Designing an antibody Fv against a lipocalin-like domain-containing protein

The target is a lipocalin-like domain-containing protein from Bacteroidota.

Target sequence: MKKFLLTALIVFASTAGYAQKIDVDKDSGLITVDGRSYAKLIKENAPGQLGINKNFTITNLAGDELLYFVFTQEPERNRMGYETGKILTYYTLNFINSGGTGRRNGTMRAGGAAKLVAKNKLIVDGQIDPAAEKKFLLKYRNR

Starting design: VH: EVQLVESGGGLVKPGGSLKLSCTASGFTSNDAHESWVRQTPEKRLEWVAFINDEGDDKYYPDTVKGRFTISRDNAENTLYLQMSSLKSEDTAIYYCARYDDFVLAYWGLGTTLTVSS VL: DIQMTQSPSSLSASLGGRVTITCKASQDIGLYLAWYQHKPGKGPRLLIHYASILAPGIPSRFSGSGSGRDYSFSISNLEPEDVATYYCLQEWETLSFGAGTKLELK

Predicted starting complex, target first:
Amino acid sequence: MKKFLLTALIVFASTAGYAQKIDVDKDSGLITVDGRSYAKLIKENAPGQLGINKNFTITNLAGDELLYFVFTQEPERNRMGYETGKILTYYTLNFINSGGTGRRNGTMRAGGAAKLVAKNKLIVDGQIDPAAEKKFLLKYRNR
Amino acid sequence: EVQLVESGGGLVKPGGSLKLSCTASGFTSNDAHESWVRQTPEKRLEWVAFINDEGDDKYYPDTVKGRFTISRDNAENTLYLQMSSLKSEDTAIYYCARYDDFVLAYWGLGTTLTVSS
Amino acid sequence: DIQMTQSPSSLSASLGGRVTITCKASQDIGLYLAWYQHKPGKGPRLLIHYASILAPGIPSRFSGSGSGRDYSFSISNLEPEDVATYYCLQEWETLSFGAGTKLELK
């Protein structure tokens, strides 16, 4: 009886006791979660600005494209349609198979894109999980 | 009070080499995109090299590609331009410049390179 | 390569006056255009970016406009410190500067 209680506490403590480590290999684009292969990231220059900003494509390990991160800028406009003098900067997220779209404000590096995908568990068995996508798009509405 | 200070300019013969440095101070971050830009004797401004904040993306115009190498040491807040196979056309005042997000916002005072026989 | 044609090459104007400088790009540059002031012995100073947005600390008497290939820059209420050379810069594909406009006071 004490062995089962200790085993349950050890398993429970080991699953609750550390943060996931999410990395992207700069050369291959491999996304790892705690050292295990998860997905791949392809980084390309967005139009303009000498490659300062990047578009990202997330693939499964087989290379099937699943999700686009598209760098987007536009002038901010007030309710009357006049420019405010600020530039809105965000990523438009495009789920390739479902056609779902989302928005994440601000700039992002490859590591940030990888973390967003892995932490929200968007990919399961090489496919976008529909329940995870739905939950994700409620938080990151394209508006 | 942010500053960019170039150094390493001088007189060099054609075919020679020279390394420029740029030290940044007063910035809240060590890693921003940076460029080298030169002003010719004719008062034209010409872009010479770009390096991203992490140092893994580098771009050059065709006029210097293969002869110039941009590099950085973020721990020392220092930007470099290694120049080789120098030509008389490379005579200029060389500025380092630093991006604020996606715009070249901060500039040094420049250092002068003269390439003459 | 994107060519920037800047006009005029020089200007002479009176204190309190207004001047306008233009830059034409050889292709659409998507509002990725900046304007710089340059004085001898100093580095260039950013005035305007993204065609029309004032840099921090730049007075509103400086303005920019344009789209596509055609861009304009104006200074109103000219002051003695505005004596300088002005350059446009496109940032769309590479970095290309206009040839510059030297502003003098009468």

All structures here are computed, so every effect on binding is a prediction rather than a measurement.

1. The first replacement is VL I53H in CDR-L2, with residues numbered sequentially along each chain. VL Ile53 rests against target Gly85 and Ile87. The change is predicted to be harmful, and the starting sequence remains the working design. No reliable bound arrangement emerges for the variant, but a plausible reading is that histidine is too polar for this nonpolar contact.

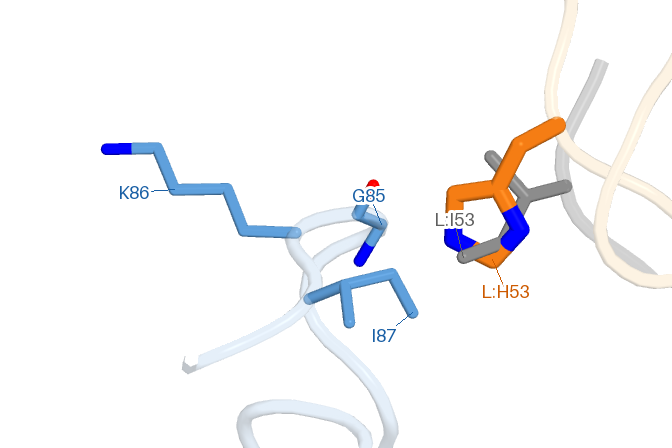
VL I53H beside target Gly85, Lys86 and Ile87, with the old side chain in gray, the new one in orange and the target residues in blue. Throughout, dashed lines are the polar contacts of just the one model drawn; the discussion ignores those that don't recur across predictions.

2. VL Y50V changes a CDR-L2 tyrosine that lies against target Pro75 and Ile87. This replacement is expected to reduce affinity and is dropped. The modeled complex is too uncertain to show what valine touches. Aromatic rings stack well on proline, and a short, branched side chain probably cannot cover the same surface.

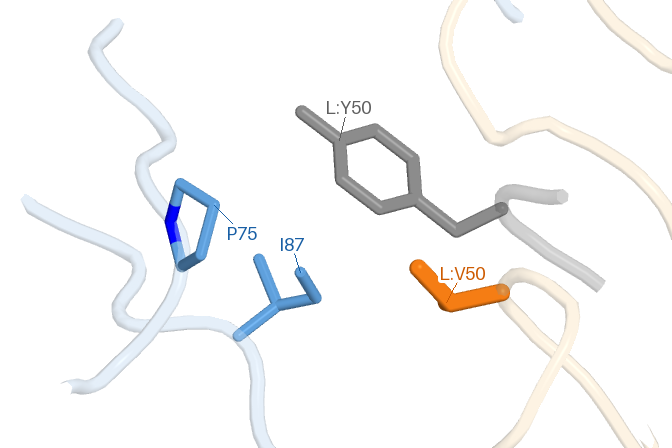
VL Y50V with target Pro75 and Ile87.

3. In CDR-L1, VL Y32D replaces a tyrosine that contacts target Gly48 and Gln49 and hydrogen bonds to target Gln73. The step is predicted to be harmful, so tyrosine stays. The variant cannot be placed on the target with confidence. Aspartate likely gives up the ring's packing while bringing a charge that is costly to shield from water.

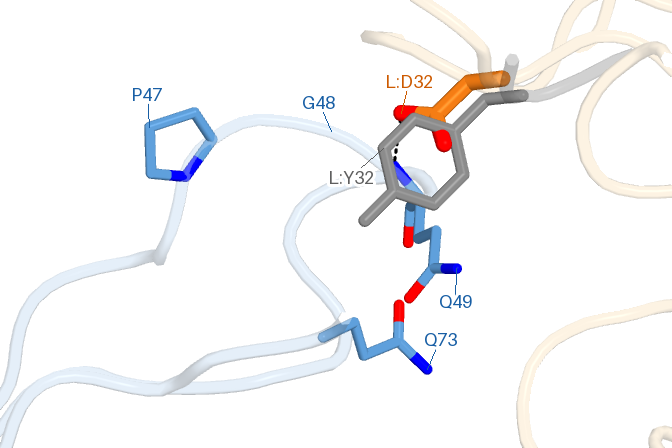
VL Y32D near target Pro47, Gly48, Gln49 and Gln73.

4. VH H33M alters the CDR-H1 histidine that sits against target Ile52. Methionine is expected to reduce affinity, and the working design is unchanged. Its contacts cannot be assigned reliably. Although methionine is a reasonable partner for isoleucine in general, its flexible chain may be a poor substitute for a compact, rigid ring.

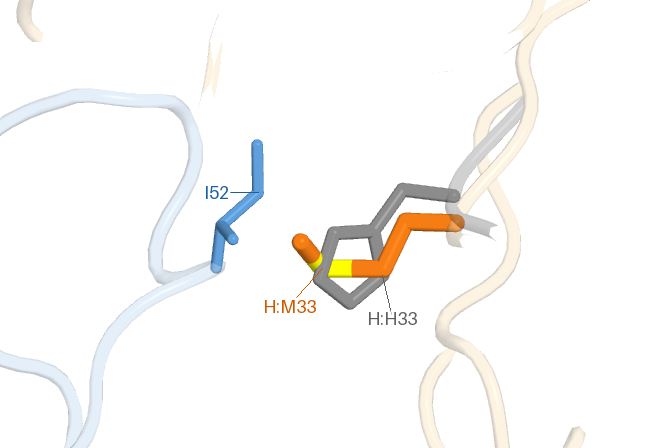
VH H33M next to target Ile52.

5. VH H33L puts leucine in place of the same histidine, again at the contact with target Ile52. It is predicted to be harmful and is set aside. Once more there is no dependable picture of the complex. Taken together, the two hydrophobic replacements suggest that the flat shape or polar nitrogens of histidine supply something that nonpolar bulk does not.

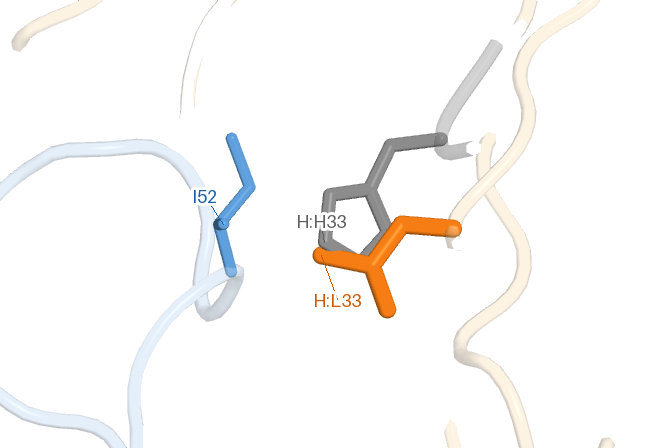
VH H33L next to target Ile52.

6. VH F102R lies in CDR-H3, where phenylalanine touches target Gln49 and Gln73 and hydrogen bonds to that Gln49 through its backbone. The replacement is expected to enhance affinity greatly, and it enters the working design. Arginine keeps both interactions with target Gln49 and leaves Gln73. It also reaches target Ile52, Phe71 and Thr107 and hydrogen bonds to target Asn53, while VH Tyr59 gains contact with target Gly51. The likely advantage is that a long side chain with a polar tip can serve both the nonpolar and the polar groups of this patch.

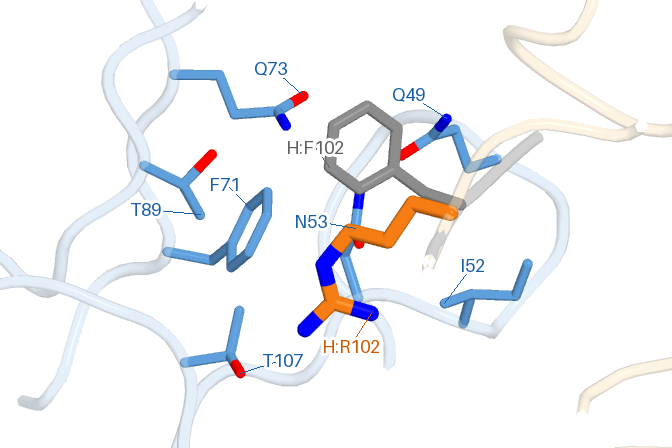
VH F102R among target Gln49, Ile52, Asn53, Phe71, Gln73 and Thr107.

7. VL Y32N returns to the tyrosine that covers target Gly48 and Gln49 and hydrogen bonds to target Gln73. Relative to the new working design, it is expected to reduce affinity, and it is not kept. Asparagine only grazes target Gln49. VH Arg102 trades packing against target Phe71 for packing against Asn53, and VH Tyr59 loses target Gly51. Since a neutral residue fares poorly here as well as a charged one, loss of the large ring is the probable common cause.

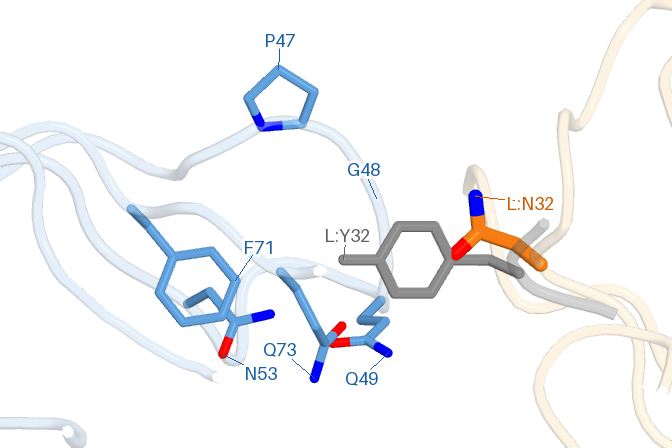
VL Y32N with target Gly48, Gln49, Asn53, Phe71 and Gln73.

8. In CDR-H2, VH F50D replaces a phenylalanine nestled against target Leu50 and Ile52. This step is predicted to be harmful, so phenylalanine is retained. Aspartate makes only glancing contact with target Leu50. A small, charged group is presumably ill suited to these aliphatic side chains, which the ring could shelter from water.

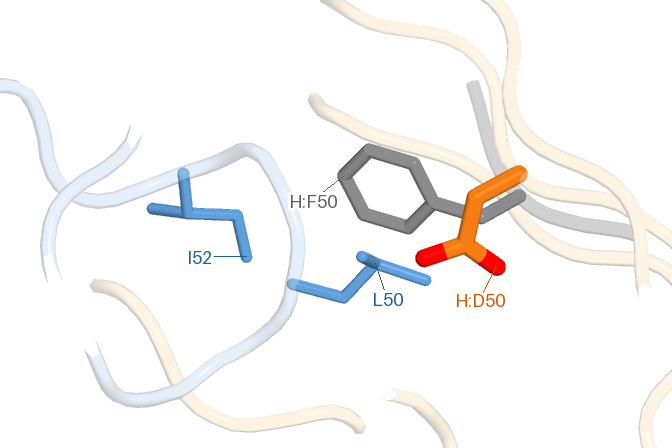
VH F50D beside target Leu50 and Ile52.

9. VL I29V shortens a CDR-L1 isoleucine that has no steady contact with the target. The replacement is predicted to be harmless but brings no gain, and the working design keeps isoleucine. Valine makes no lasting contact either, so a conservative change here probably leaves the binding surface much as it was.

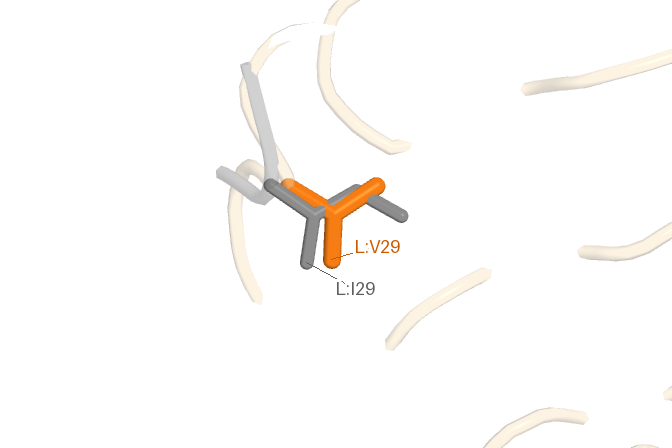
VL I29V, with no target residue close enough to be drawn.

10. VH R102V replaces the arginine that contacts target Gln49, Ile52, Phe71 and Thr107 and hydrogen bonds to target Gln49 and Asn53. Valine is expected to reduce affinity sharply, and arginine stays. No trustworthy bound arrangement is found. Valine has neither the length to span this patch nor a side chain that can hydrogen bond, which likely accounts for the large effect.

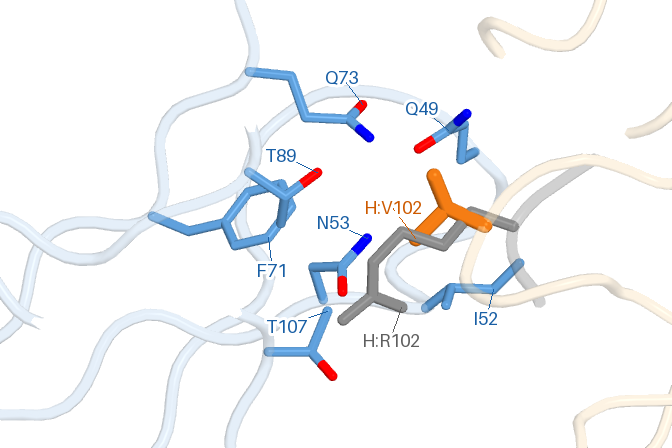
VH R102V among target Gln49, Ile52, Asn53, Phe71 and Thr107.

11. VH D57T changes a CDR-H2 aspartate that forms a salt bridge with target Lys54. Predicted affinity is about the same, and the replacement is not adopted. Threonine has no steady target partner. The salt bridge from VH Asp31 to target Arg109 also disappears, as does the contact of VH Tyr59 with target Gly51, while VH Arg102 gains packing against target Asn53. These salt bridges may be worth little, as is common when water competes for the charges.

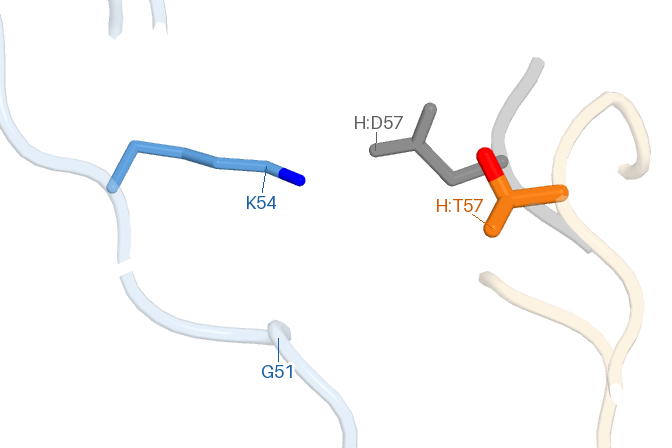
VH D57T near target Gly51 and Lys54.

12. VL Y50F removes the hydroxyl from a tyrosine that, in the working design, hydrogen bonds to the backbone of target Gln73 and lies on target Pro75 and Ile87. The step is predicted to be harmless, though without benefit, so tyrosine remains. Phenylalanine contacts target Gln73, Glu74, Pro75 and Ile87, and VH Asp31 loses its salt bridge to target Arg109. Set beside valine in step 2, this suggests that the ring matters and the hydroxyl is dispensable.

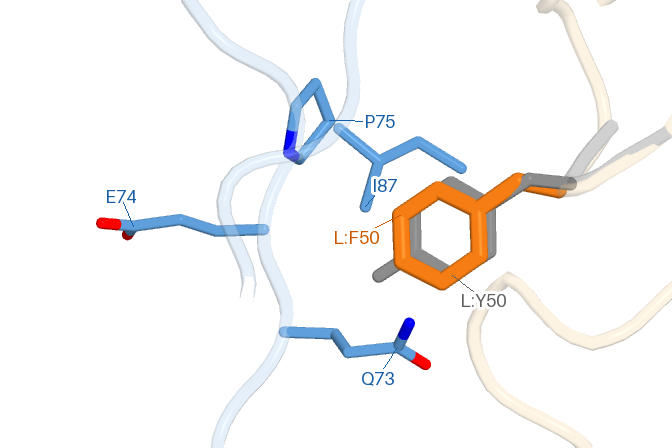
VL Y50F with target Gln73, Glu74, Pro75 and Ile87.

13. VH D57P revisits the aspartate paired with target Lys54. Affinity is expected to stay roughly level, and aspartate is kept. Proline makes no persistent target contact. The surrounding changes seen with threonine recur, and VH Arg102 additionally loses contact with target Ile52. Tolerance of two such different residues supports the inference that the bridge to target Lys54 contributes little.

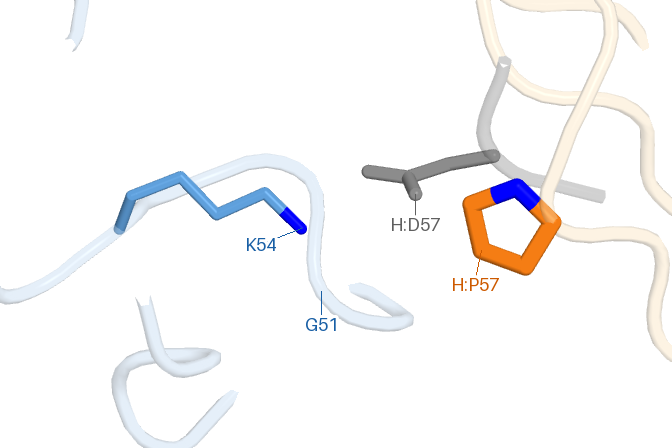
VH D57P near target Gly51 and Lys54.

14. In CDR-L3, VL W92Y replaces a tryptophan that leans on target Pro47 and Gly48 and shares a backbone-to-backbone hydrogen bond with that glycine. Tyrosine is predicted to be helpful and joins the working design. It preserves the packing, but the backbone bond now goes to target Gln49, and VH Tyr59 loses contact with target Gly51. The smaller ring may let CDR-L3 settle more comfortably against this target loop.

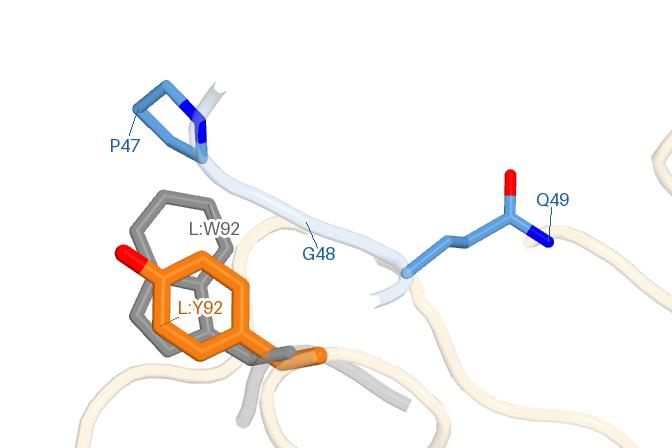
VL W92Y beside target Pro47, Gly48 and Gln49.

15. VL I53F changes the isoleucine that rests against target Gly85 and Ile87. This replacement is expected to enhance affinity and is carried forward. Phenylalanine holds both contacts and adds target Lys86, while VL Glu93 gains a backbone-to-backbone hydrogen bond with target Leu50. A broader nonpolar face probably covers this stretch better. Histidine in step 1, although tried in an earlier background, suggests that a ring alone is not enough.

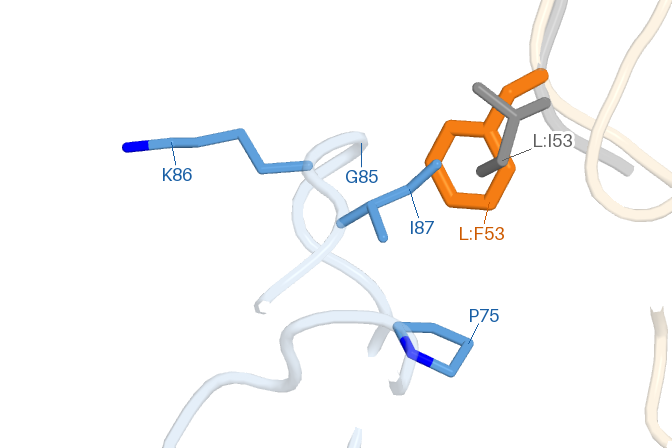
VL I53F with target Pro75, Gly85, Lys86 and Ile87.

16. VH D31E lengthens the CDR-H1 aspartate that forms a salt bridge with target Arg109. No appreciable change in affinity is predicted, so the working design retains aspartate. Glutamate makes the same bridge, and the flexible target arginine can presumably accommodate either length.

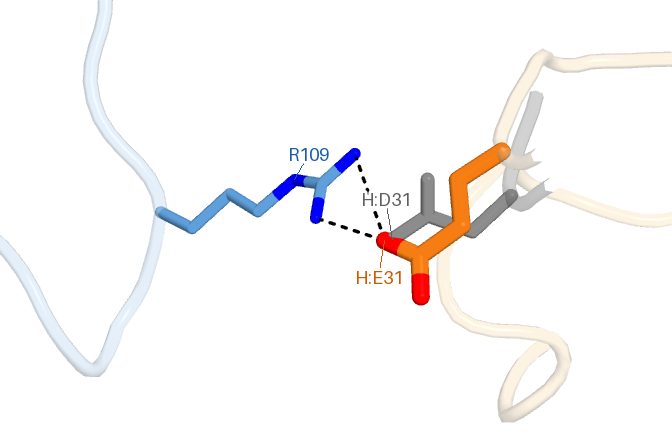
VH D31E next to target Arg109.

The best design overall carries VH F102R, VL W92Y and VL I53F, which together are expected to enhance affinity greatly over the start.

Final design: VH: EVQLVESGGGLVKPGGSLKLSCTASGFTSNDAHESWVRQTPEKRLEWVAFINDEGDDKYYPDTVKGRFTISRDNAENTLYLQMSSLKSEDTAIYYCARYDDRVLAYWGLGTTLTVSS VL: DIQMTQSPSSLSASLGGRVTITCKASQDIGLYLAWYQHKPGKGPRLLIHYASFLAPGIPSRFSGSGSGRDYSFSISNLEPEDVATYYCLQEYETLSFGAGTKLELK

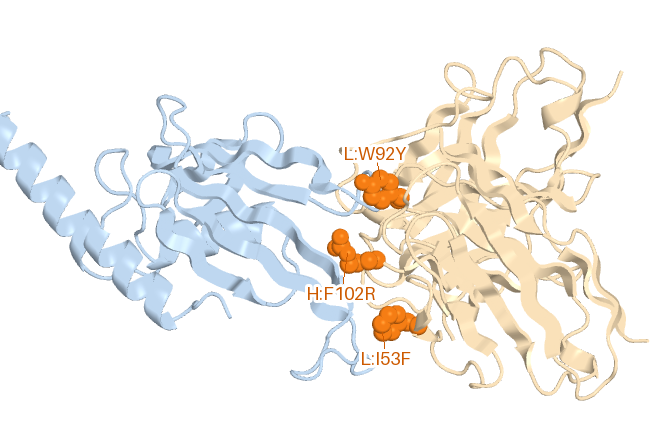
The whole final complex, with the target in pale blue, the binder in pale orange and the side chains that differ from the start as orange spheres.

The final interface is modeled with confidence, and the predictions favor a binder that surrounds the target loop from Gly48 to Asn53. The largest effects arise at VH position 102, where arginine offers the reach to contact target Phe71 and Thr107 and a polar group for target Asn53. Rings are favored around it: VL Tyr32 on target Gly48 and Gln49, VH His33 and Phe50 on target Ile52, and tyrosine in preference to tryptophan at VL position 92, on target Pro47 and Gly48. The backbone of VL residues 91 to 93 adds hydrogen bonds to the backbone of target Gln49 and Leu50.

At the patch formed by target Pro75 and Gly85 to Ile87, the predictions favor broad aromatic faces, with tyrosine or phenylalanine at VL position 50 and phenylalanine at VL position 53. Acidic VH residues pair with target Lys43, Lys54 and Arg109, but the two positions varied appear permissive: VH 31 accepts glutamate, and VH 57 can lose its charge altogether.

The predictions argue against small side chains at VH 50, VH 102, VL 32 and VL 50, against histidine at VL 53, and against methionine or leucine at VH 33. On this target, close packing by well-matched side chains is expected to matter more than preserving every salt bridge.